# Substitutions in a minibinder against a DUF493 domain-containing protein

The target was a DUF493 domain-containing protein from a Deltaproteobacteria bacterium.

Target sequence: MIDEGVRGFPCFYTFKVFGRRDDAFCERVRAVVAARAGAVALDSVRVRTSEHGKYLCISILTHLHSRDQMELIYGDLRAEQDVLLCL

Starting binder sequence: MEEIKFKGRRRYRRAKREGFERFDEAMDEDGDDDDKIIEAFIEFIEALRRMFRMLEGVISQIKKLREEFDDDDFREFLRFIIEVIKEEAE

Here is the predicted structure of the unmutated complex.
Amino acid sequence: MIDEGVRGFPCFYTFKVFGRRDDAFCERVRAVVAARAGAVALDSVRVRTSEHGKYLCISILTHLHSRDQMELIYGDLRAEQDVLLCL
Amino acid sequence: MEEIKFKGRRRYRRAKREGFERFDEAMDEDGDDDDKIIEAFIEFIEALRRMFRMLEGVISQIKKLREEFDDDDFREFLRFIIEVIKEEAE
């Protein structure tokens, strides 16, 4: 949950993206973010798997320059077929 | 770069606290400037409204998922979300 009323830009921001386990899911999420934010270093990406391995959470640290950029990235992430939830 | 891992959680707490701080500051000022107090109160209410809009967005996403998942899958997914959120709160 994000309080947009006090966030100053530019800033570093972490997107958390949930989906079903899939070998290519992390790269698809990273590519979606990178399309708007530019290069996303590999060490800026963290992957967490659910207890039984069915689900993933991809955490992507991103350098954002405006609220508009942040909102566009959320929109793109939510439009991805494999994405179940974005926080 | 280490700071970066925790910005989401800290920003949420910080933003919430800053709304309350501005209201407190207006109440502590030595003037009887009603316009300043009213403006600070309105800003506080607007911050609350923004928080509620964000919560509704998450709830809406979860409700859509419930329609797409069977009950066992839905419960497992919710548990996973909660576990991730709890780890961020440390």

All structures and binding outcomes described here were predicted by computation rather than measured.

## Trial 1: p.Phe69Met, p.Glu76Gln, p.Phe80Tyr, p.Val84Gln

Put simply, p.Phe69Met, p.Glu76Gln, p.Phe80Tyr and p.Val84Gln left predicted binding about as before. Position 69 lay in a binder loop and the others in helix 4. Neither sequence could be placed reliably on the target, so no contacts could be compared, and the starting design remained the parent sequence.

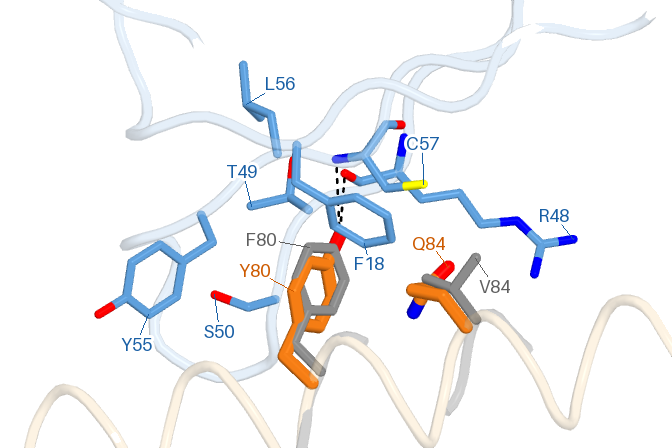
Close-up of p.Phe80Tyr and p.Val84Gln with target Phe18, Arg48 and Tyr55, showing old side chains in gray, new ones in orange and target residues in blue. Only one of the repeated predictions is pictured each time, with dashes for its possible hydrogen bonds; the description keeps to bonds found in a majority of the models.

## Trial 2: p.Val84Gln

Binding was examined for p.Val84Gln alone, and the prediction was near parity with the parent sequence. The polar side chain in helix 4 left the binding mode unresolved and was not retained.

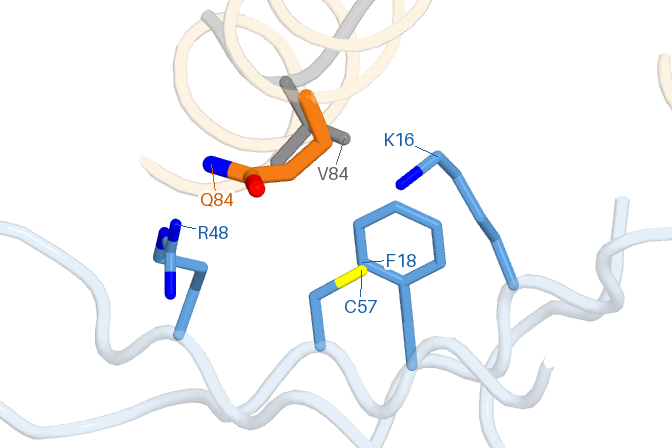
Close-up of p.Val84Gln with target Lys16, Phe18, Arg48 and Cys57.

## Trial 3: p.Ile4Asp, p.Lys7Pro, p.Arg11Ala, p.Met54Val

All told, the variant with p.Ile4Asp, p.Lys7Pro, p.Arg11Ala and p.Met54Val was predicted to bind much like the parent sequence. These changes, three in helix 1 and the last in helix 3, yielded no dependable docking arrangement and were dropped.

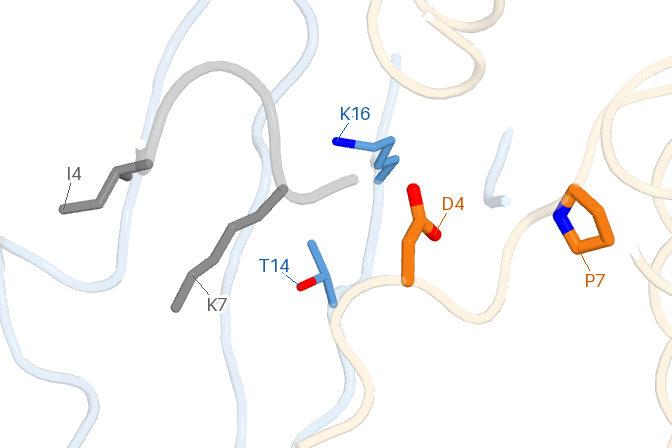
Close-up of p.Ile4Asp and p.Lys7Pro with target Thr14 and Lys16, the old binder superimposed on the new pose.

## Trial 4: p.Met51Asp

When p.Met51Asp was introduced, predicted affinity rose sharply. A defined complex emerged, with Asp51, in the loop between binder helices 2 and 3, forming a salt bridge to target Arg67. Methionine could offer no such charge pairing, which plausibly helped settle the binder in one orientation. This variant became the parent sequence.

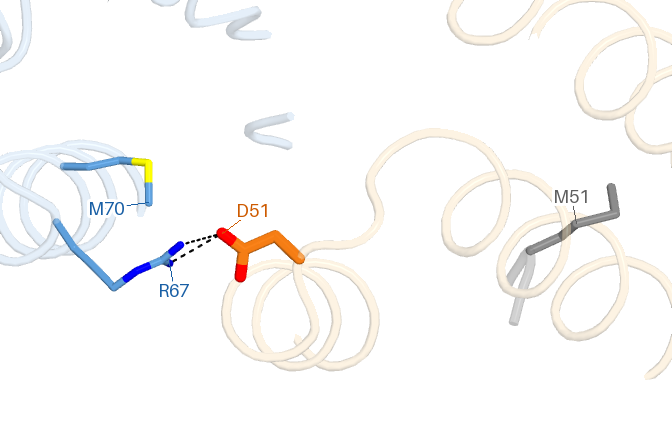
Close-up of p.Met51Asp with target Arg67 and Met70, the old binder superimposed on the new pose.

## Trial 5: p.Arg53Lys, p.Glu76Ala, p.Phe77Lys, p.Val84Ile

Together, p.Arg53Lys, p.Glu76Ala, p.Phe77Lys and p.Val84Ile made the binder hold far less tightly in prediction, and the defined complex disappeared. Arg53 in helix 3 had made no lasting contact. In helix 4, however, Glu76 had paired with target Lys54, Phe77 had rested on target Phe18, Tyr55, Leu84 and Leu85, and Val84 had met target Phe18, Arg48 and Cys57. A charge in place of Phe77 probably suited that hydrophobic patch poorly, although its effect was not isolated. The set was discarded.

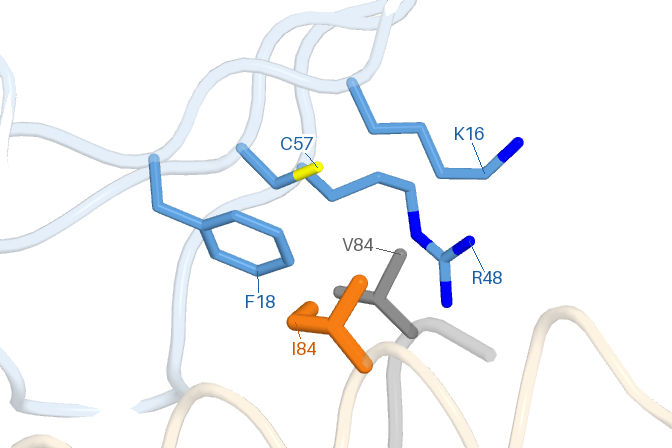
Close-up of p.Val84Ile with target Lys16, Phe18, Arg48 and Cys57.

## Trial 6: p.Leu65Ile, p.Glu88Asp

For p.Leu65Ile with p.Glu88Asp, the predicted result was a gain over the parent sequence. Position 65 in helix 3 stayed against target Leu84. In helix 4, Glu88 had paired only with target Lys16, whereas Asp88 also reached target Arg46 and Arg48, suggesting that the shorter acid fitted this basic cluster better. Binder Glu87 gained a salt bridge to target Arg46, and binder Val58 met target Leu85. Both substitutions were kept.

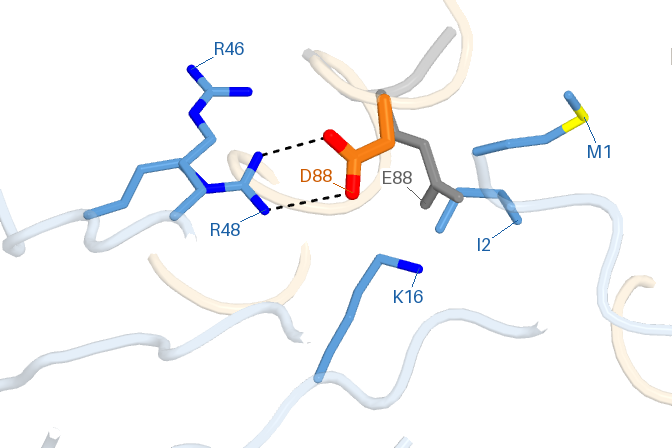
Close-up of p.Glu88Asp with target Lys16, Arg46 and Arg48.

## Trial 7: p.Arg49Gln, p.Asp51Tyr, p.Ile85Tyr, p.Asp88Arg

Overall, the variant with p.Arg49Gln, p.Asp51Tyr, p.Ile85Tyr and p.Asp88Arg was predicted to bind far more weakly. Gln49 in helix 2 lost the arginine's hydrogen bonds to target Tyr13 and Tyr74 and its packing on target Leu87. Tyr51 could not pair with target Arg67, and Arg88 gave up the salt bridges to the basic cluster, which likely repelled it. Tyr85 in helix 4 kept its contact with target Leu87 and added target Lys16, apparently too little compensation. None was retained.

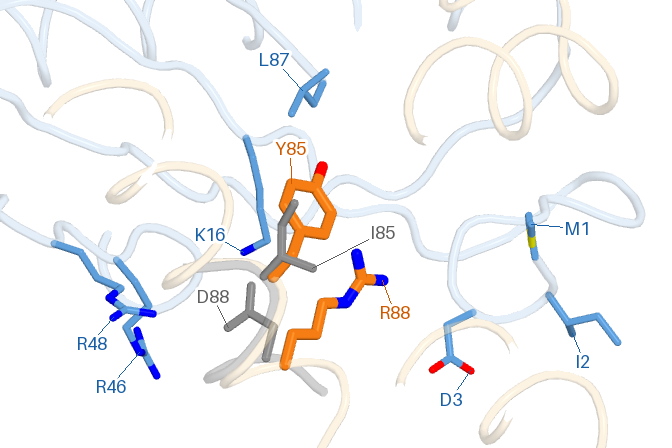
Close-up of p.Asp88Arg and p.Ile85Tyr with target Lys16, Arg46, Arg48 and Leu87.

## Trial 8: p.Phe52Lys, p.Gly57Glu, p.Glu83Arg, p.Lys86Arg

With p.Phe52Lys, p.Gly57Glu, p.Glu83Arg and p.Lys86Arg in place, predicted affinity rose. Gly57 in helix 3 had only grazed target Arg78, whereas Glu57 lay against it and formed a salt bridge. Arg83 in helix 4 added a hydrogen bond to the backbone of target Thr49, where glutamate had made no stable contact. Positions 52 and 86 remained unengaged. The new polar links may have outweighed lost ones, including the salt bridge from binder Glu76 to target Lys54. All four were carried forward.

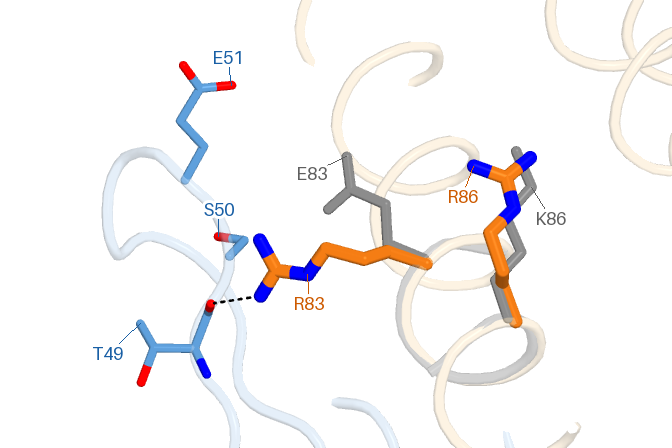
Close-up of p.Glu83Arg and p.Lys86Arg with target Thr49, Ser50 and Glu51.

## Trial 9: p.Lys7Arg

In short, p.Lys7Arg left the modelled grip on the target essentially unchanged. Neither basic side chain engaged the target from this position in helix 1, and Lys7 was kept.

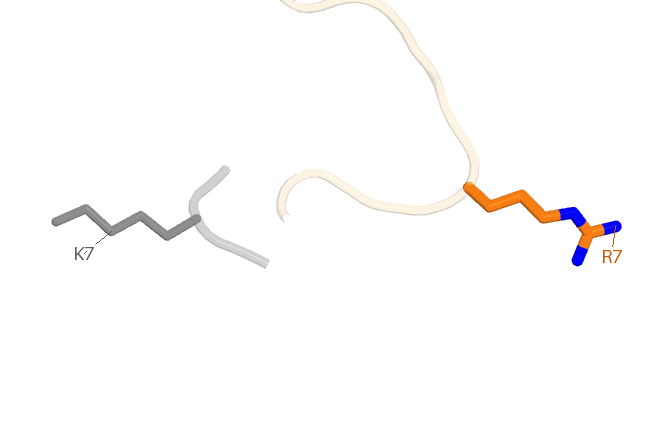
Close-up of p.Lys7Arg, the old binder superimposed on the new pose, with no target residue near enough to draw.

## Trial 10: p.Arg49Lys, p.Met54Ile, p.Ile85Leu

Binding was assessed for p.Arg49Lys, p.Met54Ile and p.Ile85Leu, and the computed result was an improvement. Arg49 had by then lost its hold on the target, but Lys49 restored a hydrogen bond to target Tyr13 and packing on target Leu87. Ile54, like methionine, rested on target Tyr74. Binder Leu85 kept the contact with target Leu87 and added target Lys16. Binder Ile45 also joined in, so fuller coverage of target Leu87 may explain the gain. This variant became the parent sequence.

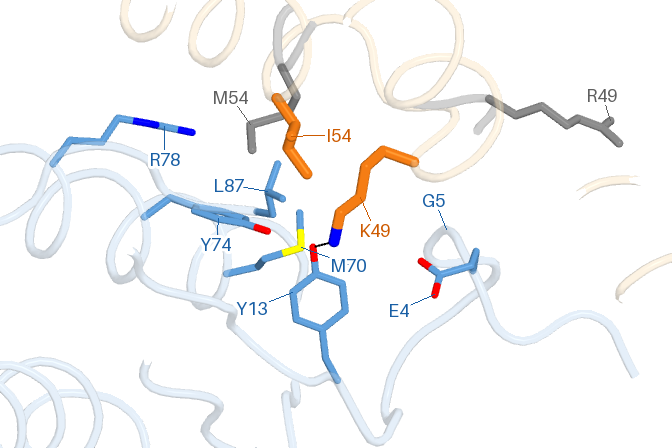
Close-up of p.Met54Ile and p.Arg49Lys with target Tyr13, Tyr74 and Leu87.

## Trial 11: p.Ile45Tyr, p.Gln61Val, p.Glu87Gln

On balance, the variant with p.Ile45Tyr, p.Gln61Val and p.Glu87Gln was predicted to bind more weakly. Tyr45 in helix 2 still touched target Leu87. Val61 in helix 3 stayed on target Leu85 but lacked the amide that had hydrogen-bonded to the backbone of target Cys86. Neutral Gln87 traded salt bridges with target Arg46 and Arg48 for a hydrogen bond to Arg48. Binder Lys49 and Asp51 also lost contacts. These polar losses probably contributed, and the set was dropped.

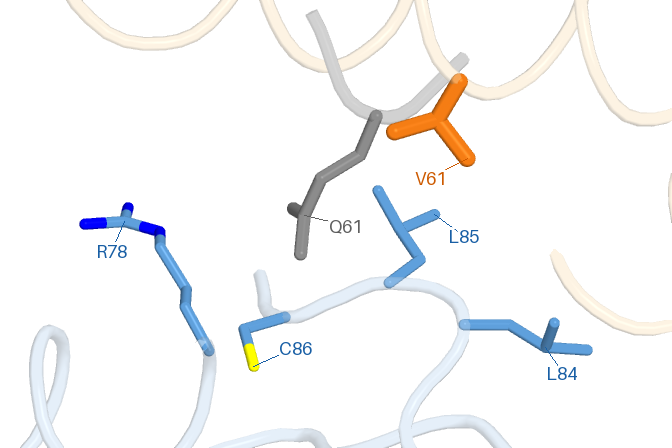
Close-up of p.Gln61Val with target Arg78, Leu85 and Cys86.

## Trial 12: p.Arg53Met, p.Phe80Ile, p.Glu87Ser

When p.Arg53Met, p.Phe80Ile and p.Glu87Ser were introduced, predicted affinity fell. Met53 still touched target Glu71 but lacked the salt bridge that Arg53 had by then formed. Phe80 in helix 4 had spanned target Arg48 to Ser50, Tyr55 to Cys57 and Phe18, whereas the smaller Ile80 no longer reached Arg48 or Cys57. Ser87 only brushed target Arg46 and Arg48. Charge pairing and packing both appeared to suffer, and the parent sequence stood.

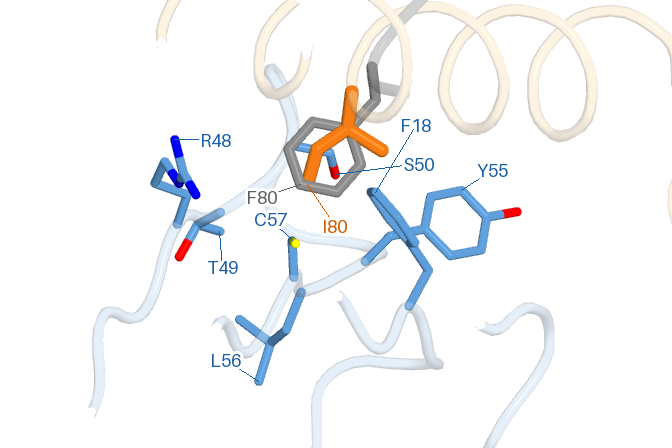
Close-up of p.Phe80Ile with target Phe18, Arg48, Tyr55 and Cys57.

## Trial 13: p.Glu76Ala, p.Phe80Ala, p.Arg83His, p.Glu87Leu

Put simply, p.Glu76Ala, p.Phe80Ala, p.Arg83His and p.Glu87Leu loosened predicted binding. All lay in helix 4. Ala76 gave up a hydrogen bond to target His52, a regained salt bridge to target Lys54 and packing on target Tyr55. Ala80 scarcely reached the surface that phenylalanine had covered. His83 lost the bond to the target Thr49 backbone, and Leu87 of the binder touched target Arg48 without complementing its charge. The loss could not be assigned to one substitution, and none was kept.

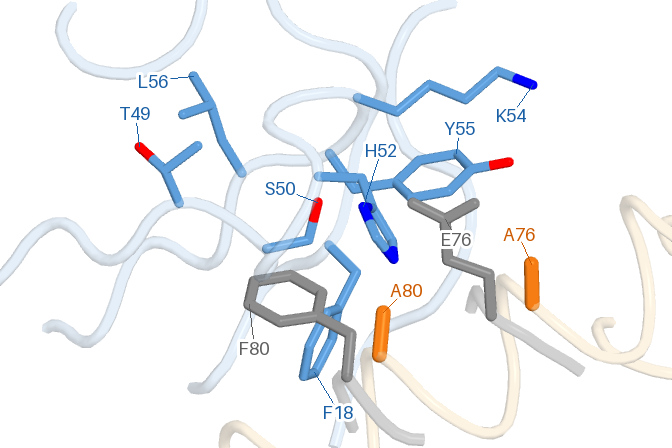
Close-up of p.Phe80Ala and p.Glu76Ala with target Phe18, His52, Lys54 and Tyr55.

## Trial 14: p.Ser60Lys

For p.Ser60Lys, the predicted result was approximate parity with the parent sequence. Neither residue at this helix 3 position made a persistent target contact. Binder Asp51 came near the like-charged target Glu71, without evident cost. Ser60 was retained.

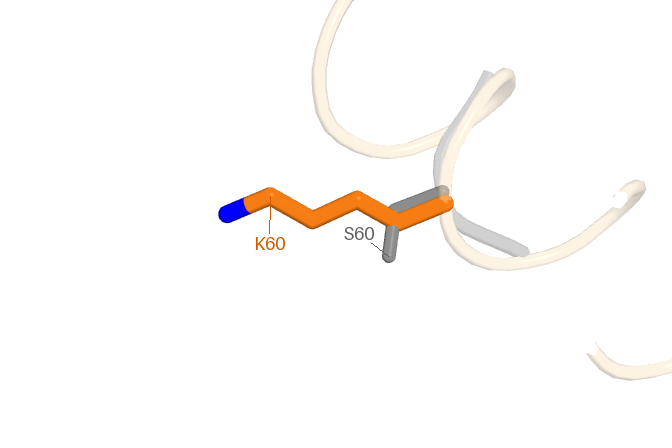
Close-up of p.Ser60Lys, with no target residue near enough to draw.

## Trial 15: p.Arg53Ser, p.Ile81Arg

All told, the variant with p.Arg53Ser and p.Ile81Arg was predicted to bind much more weakly. Ser53 lost the packing and salt bridge with target Glu71. In helix 4, Ile81 had rested on target Phe18 and Leu85; Arg81 touched these and target Leu87, bringing a charge onto a hydrophobic surface, probably at a cost. The binder shifted, and its Ile45 and Lys49 left target Leu87. Both substitutions were discarded.

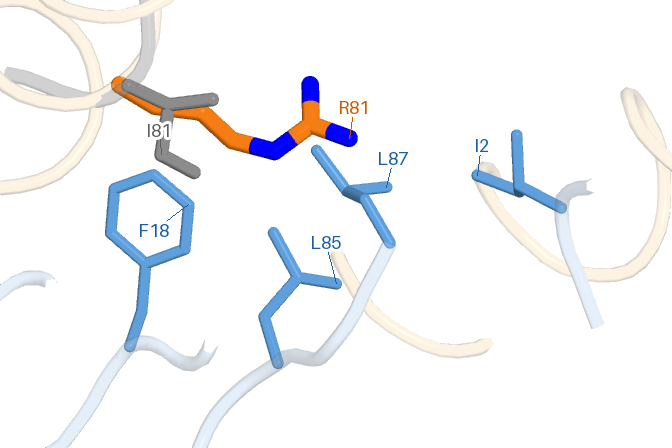
Close-up of p.Ile81Arg with target Phe18, Leu85 and Leu87.

## Trial 16: p.Lys16Glu, p.Leu48Phe, p.Ile65Glu, p.Phe69Trp

With p.Lys16Glu, p.Leu48Phe, p.Ile65Glu and p.Phe69Trp, predicted affinity fell steeply. Charge reversal at position 16 in helix 1 exchanged a salt bridge with target Glu4 for contacts with target Ile2. Phe48 in helix 2 also met target Ile2, whereas leucine had only skimmed target Glu4 and Gly5. Glu65 largely abandoned target Leu84, a likely poor partner for an acid. Trp69 kept target Tyr55 and Leu84 but lost target Arg20. The parent sequence was unchanged.

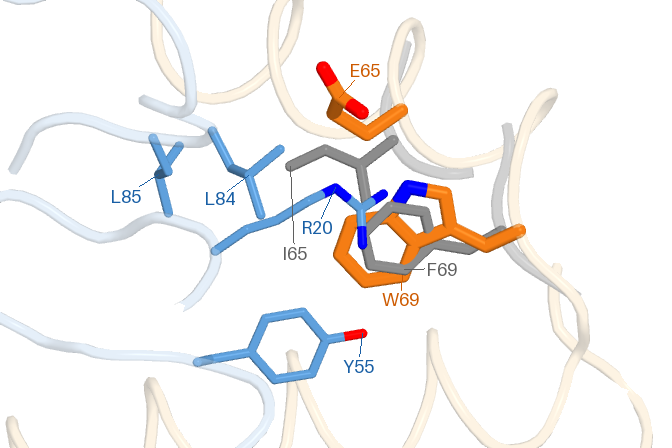
Close-up of p.Phe69Trp and p.Ile65Glu with target Arg20, Tyr55 and Leu84.

## Trial 17: p.Gly19Leu, p.Ile65Val, p.Glu90Gln

In short, p.Gly19Leu, p.Ile65Val and p.Glu90Gln tightened predicted binding. Val65 preserved the packing on target Leu84, while position 19 in helix 1 and terminal position 90 stayed unengaged, so their own contacts did not explain the gain. Elsewhere, binder Tyr12 and Lys16 met target Ile2 and binder Phe41 met target Leu85, although some packing on target Lys16 was lost. All three were carried forward.

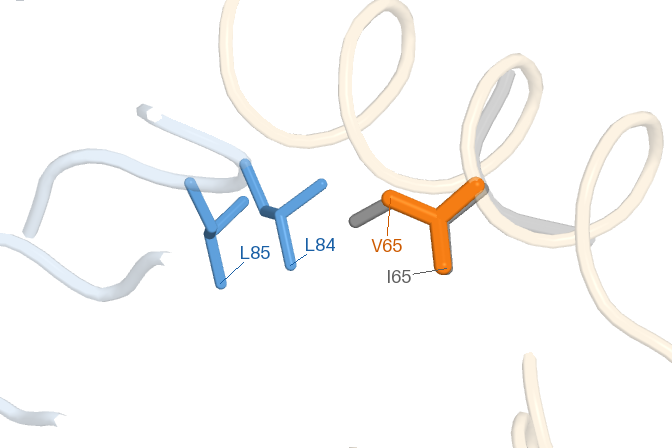
Close-up of p.Ile65Val with target Leu84 and Leu85.

## Trial 18: p.Arg13Gly, p.Val58Phe, p.Val84Asp

Binding was examined for p.Arg13Gly, p.Val58Phe and p.Val84Asp, and the prediction was a loss relative to the parent sequence. Gly13 in helix 1 gave up a marginal contact with target Ile2. Phe58 in helix 3 extended valine's packing from target Leu85 to Leu87. Asp84 gained salt bridges to target Lys16 and Arg48 while staying against target Phe18 and Cys57. These added contacts did not account for the outcome. Partial burial of the acid may have been costly, as may the departure of binder Tyr12, Lys16 and Phe41 from their partners. The set was not retained.

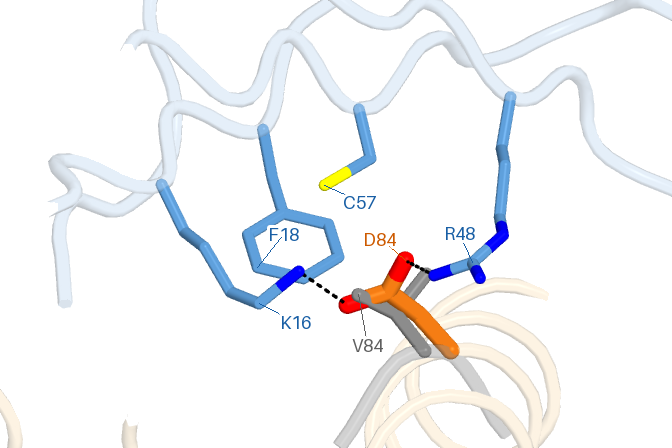
Close-up of p.Val84Asp with target Lys16, Phe18, Arg48 and Cys57.

## The resulting design

The best design came from trial 17 and combined the substitutions of trials 4, 6, 8, 10 and 17. It had a confidently modelled interface and was predicted to bind far better than the starting design.

Final binder sequence: MEEIKFKGRRRYRRAKRELFERFDEAMDEDGDDDDKIIEAFIEFIEALKRDKRILEEVISQIKKVREEFDDDDFREFLRFIIRVLREDAQ

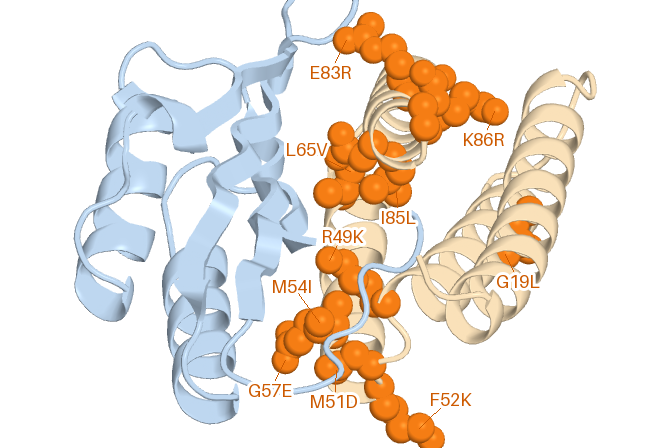
The whole final complex, with the target in pale blue, the binder in pale orange and side chains that differ from the start as orange spheres.

## What the predictions favored

The predictions favored a hydrophobic center. Binder Phe77, Phe80, Ile81 and Val84 covered target Phe18 and its neighbors, with aromatic Phe69 against target Tyr55 and Leu84. Binder positions 45, 58, 65 and 85 suited aliphatic side chains facing target Leu84, Leu85 and Leu87, as did position 54 facing target Tyr74.

Around this center, complementary charges were favored: binder Asp51 for target Arg67, Glu57 for target Arg78, Glu76 for target Lys54, and Glu87 and Asp88 for the target cluster of Lys16, Arg46 and Arg48. Binder Arg53 paired with target Glu71, and binder Lys49 with target Glu4 and Tyr13. Binder Gln61 and Arg83 hydrogen-bonded to the target backbone. Only p.Met51Asp gave a predicted gain in isolation, so the other preferences were inferred from combined substitutions.

The predictions argued against charges at binder positions 65, 77, 81 and 84, smaller side chains at position 80, and removal of the acids at positions 51, 76, 87 and 88.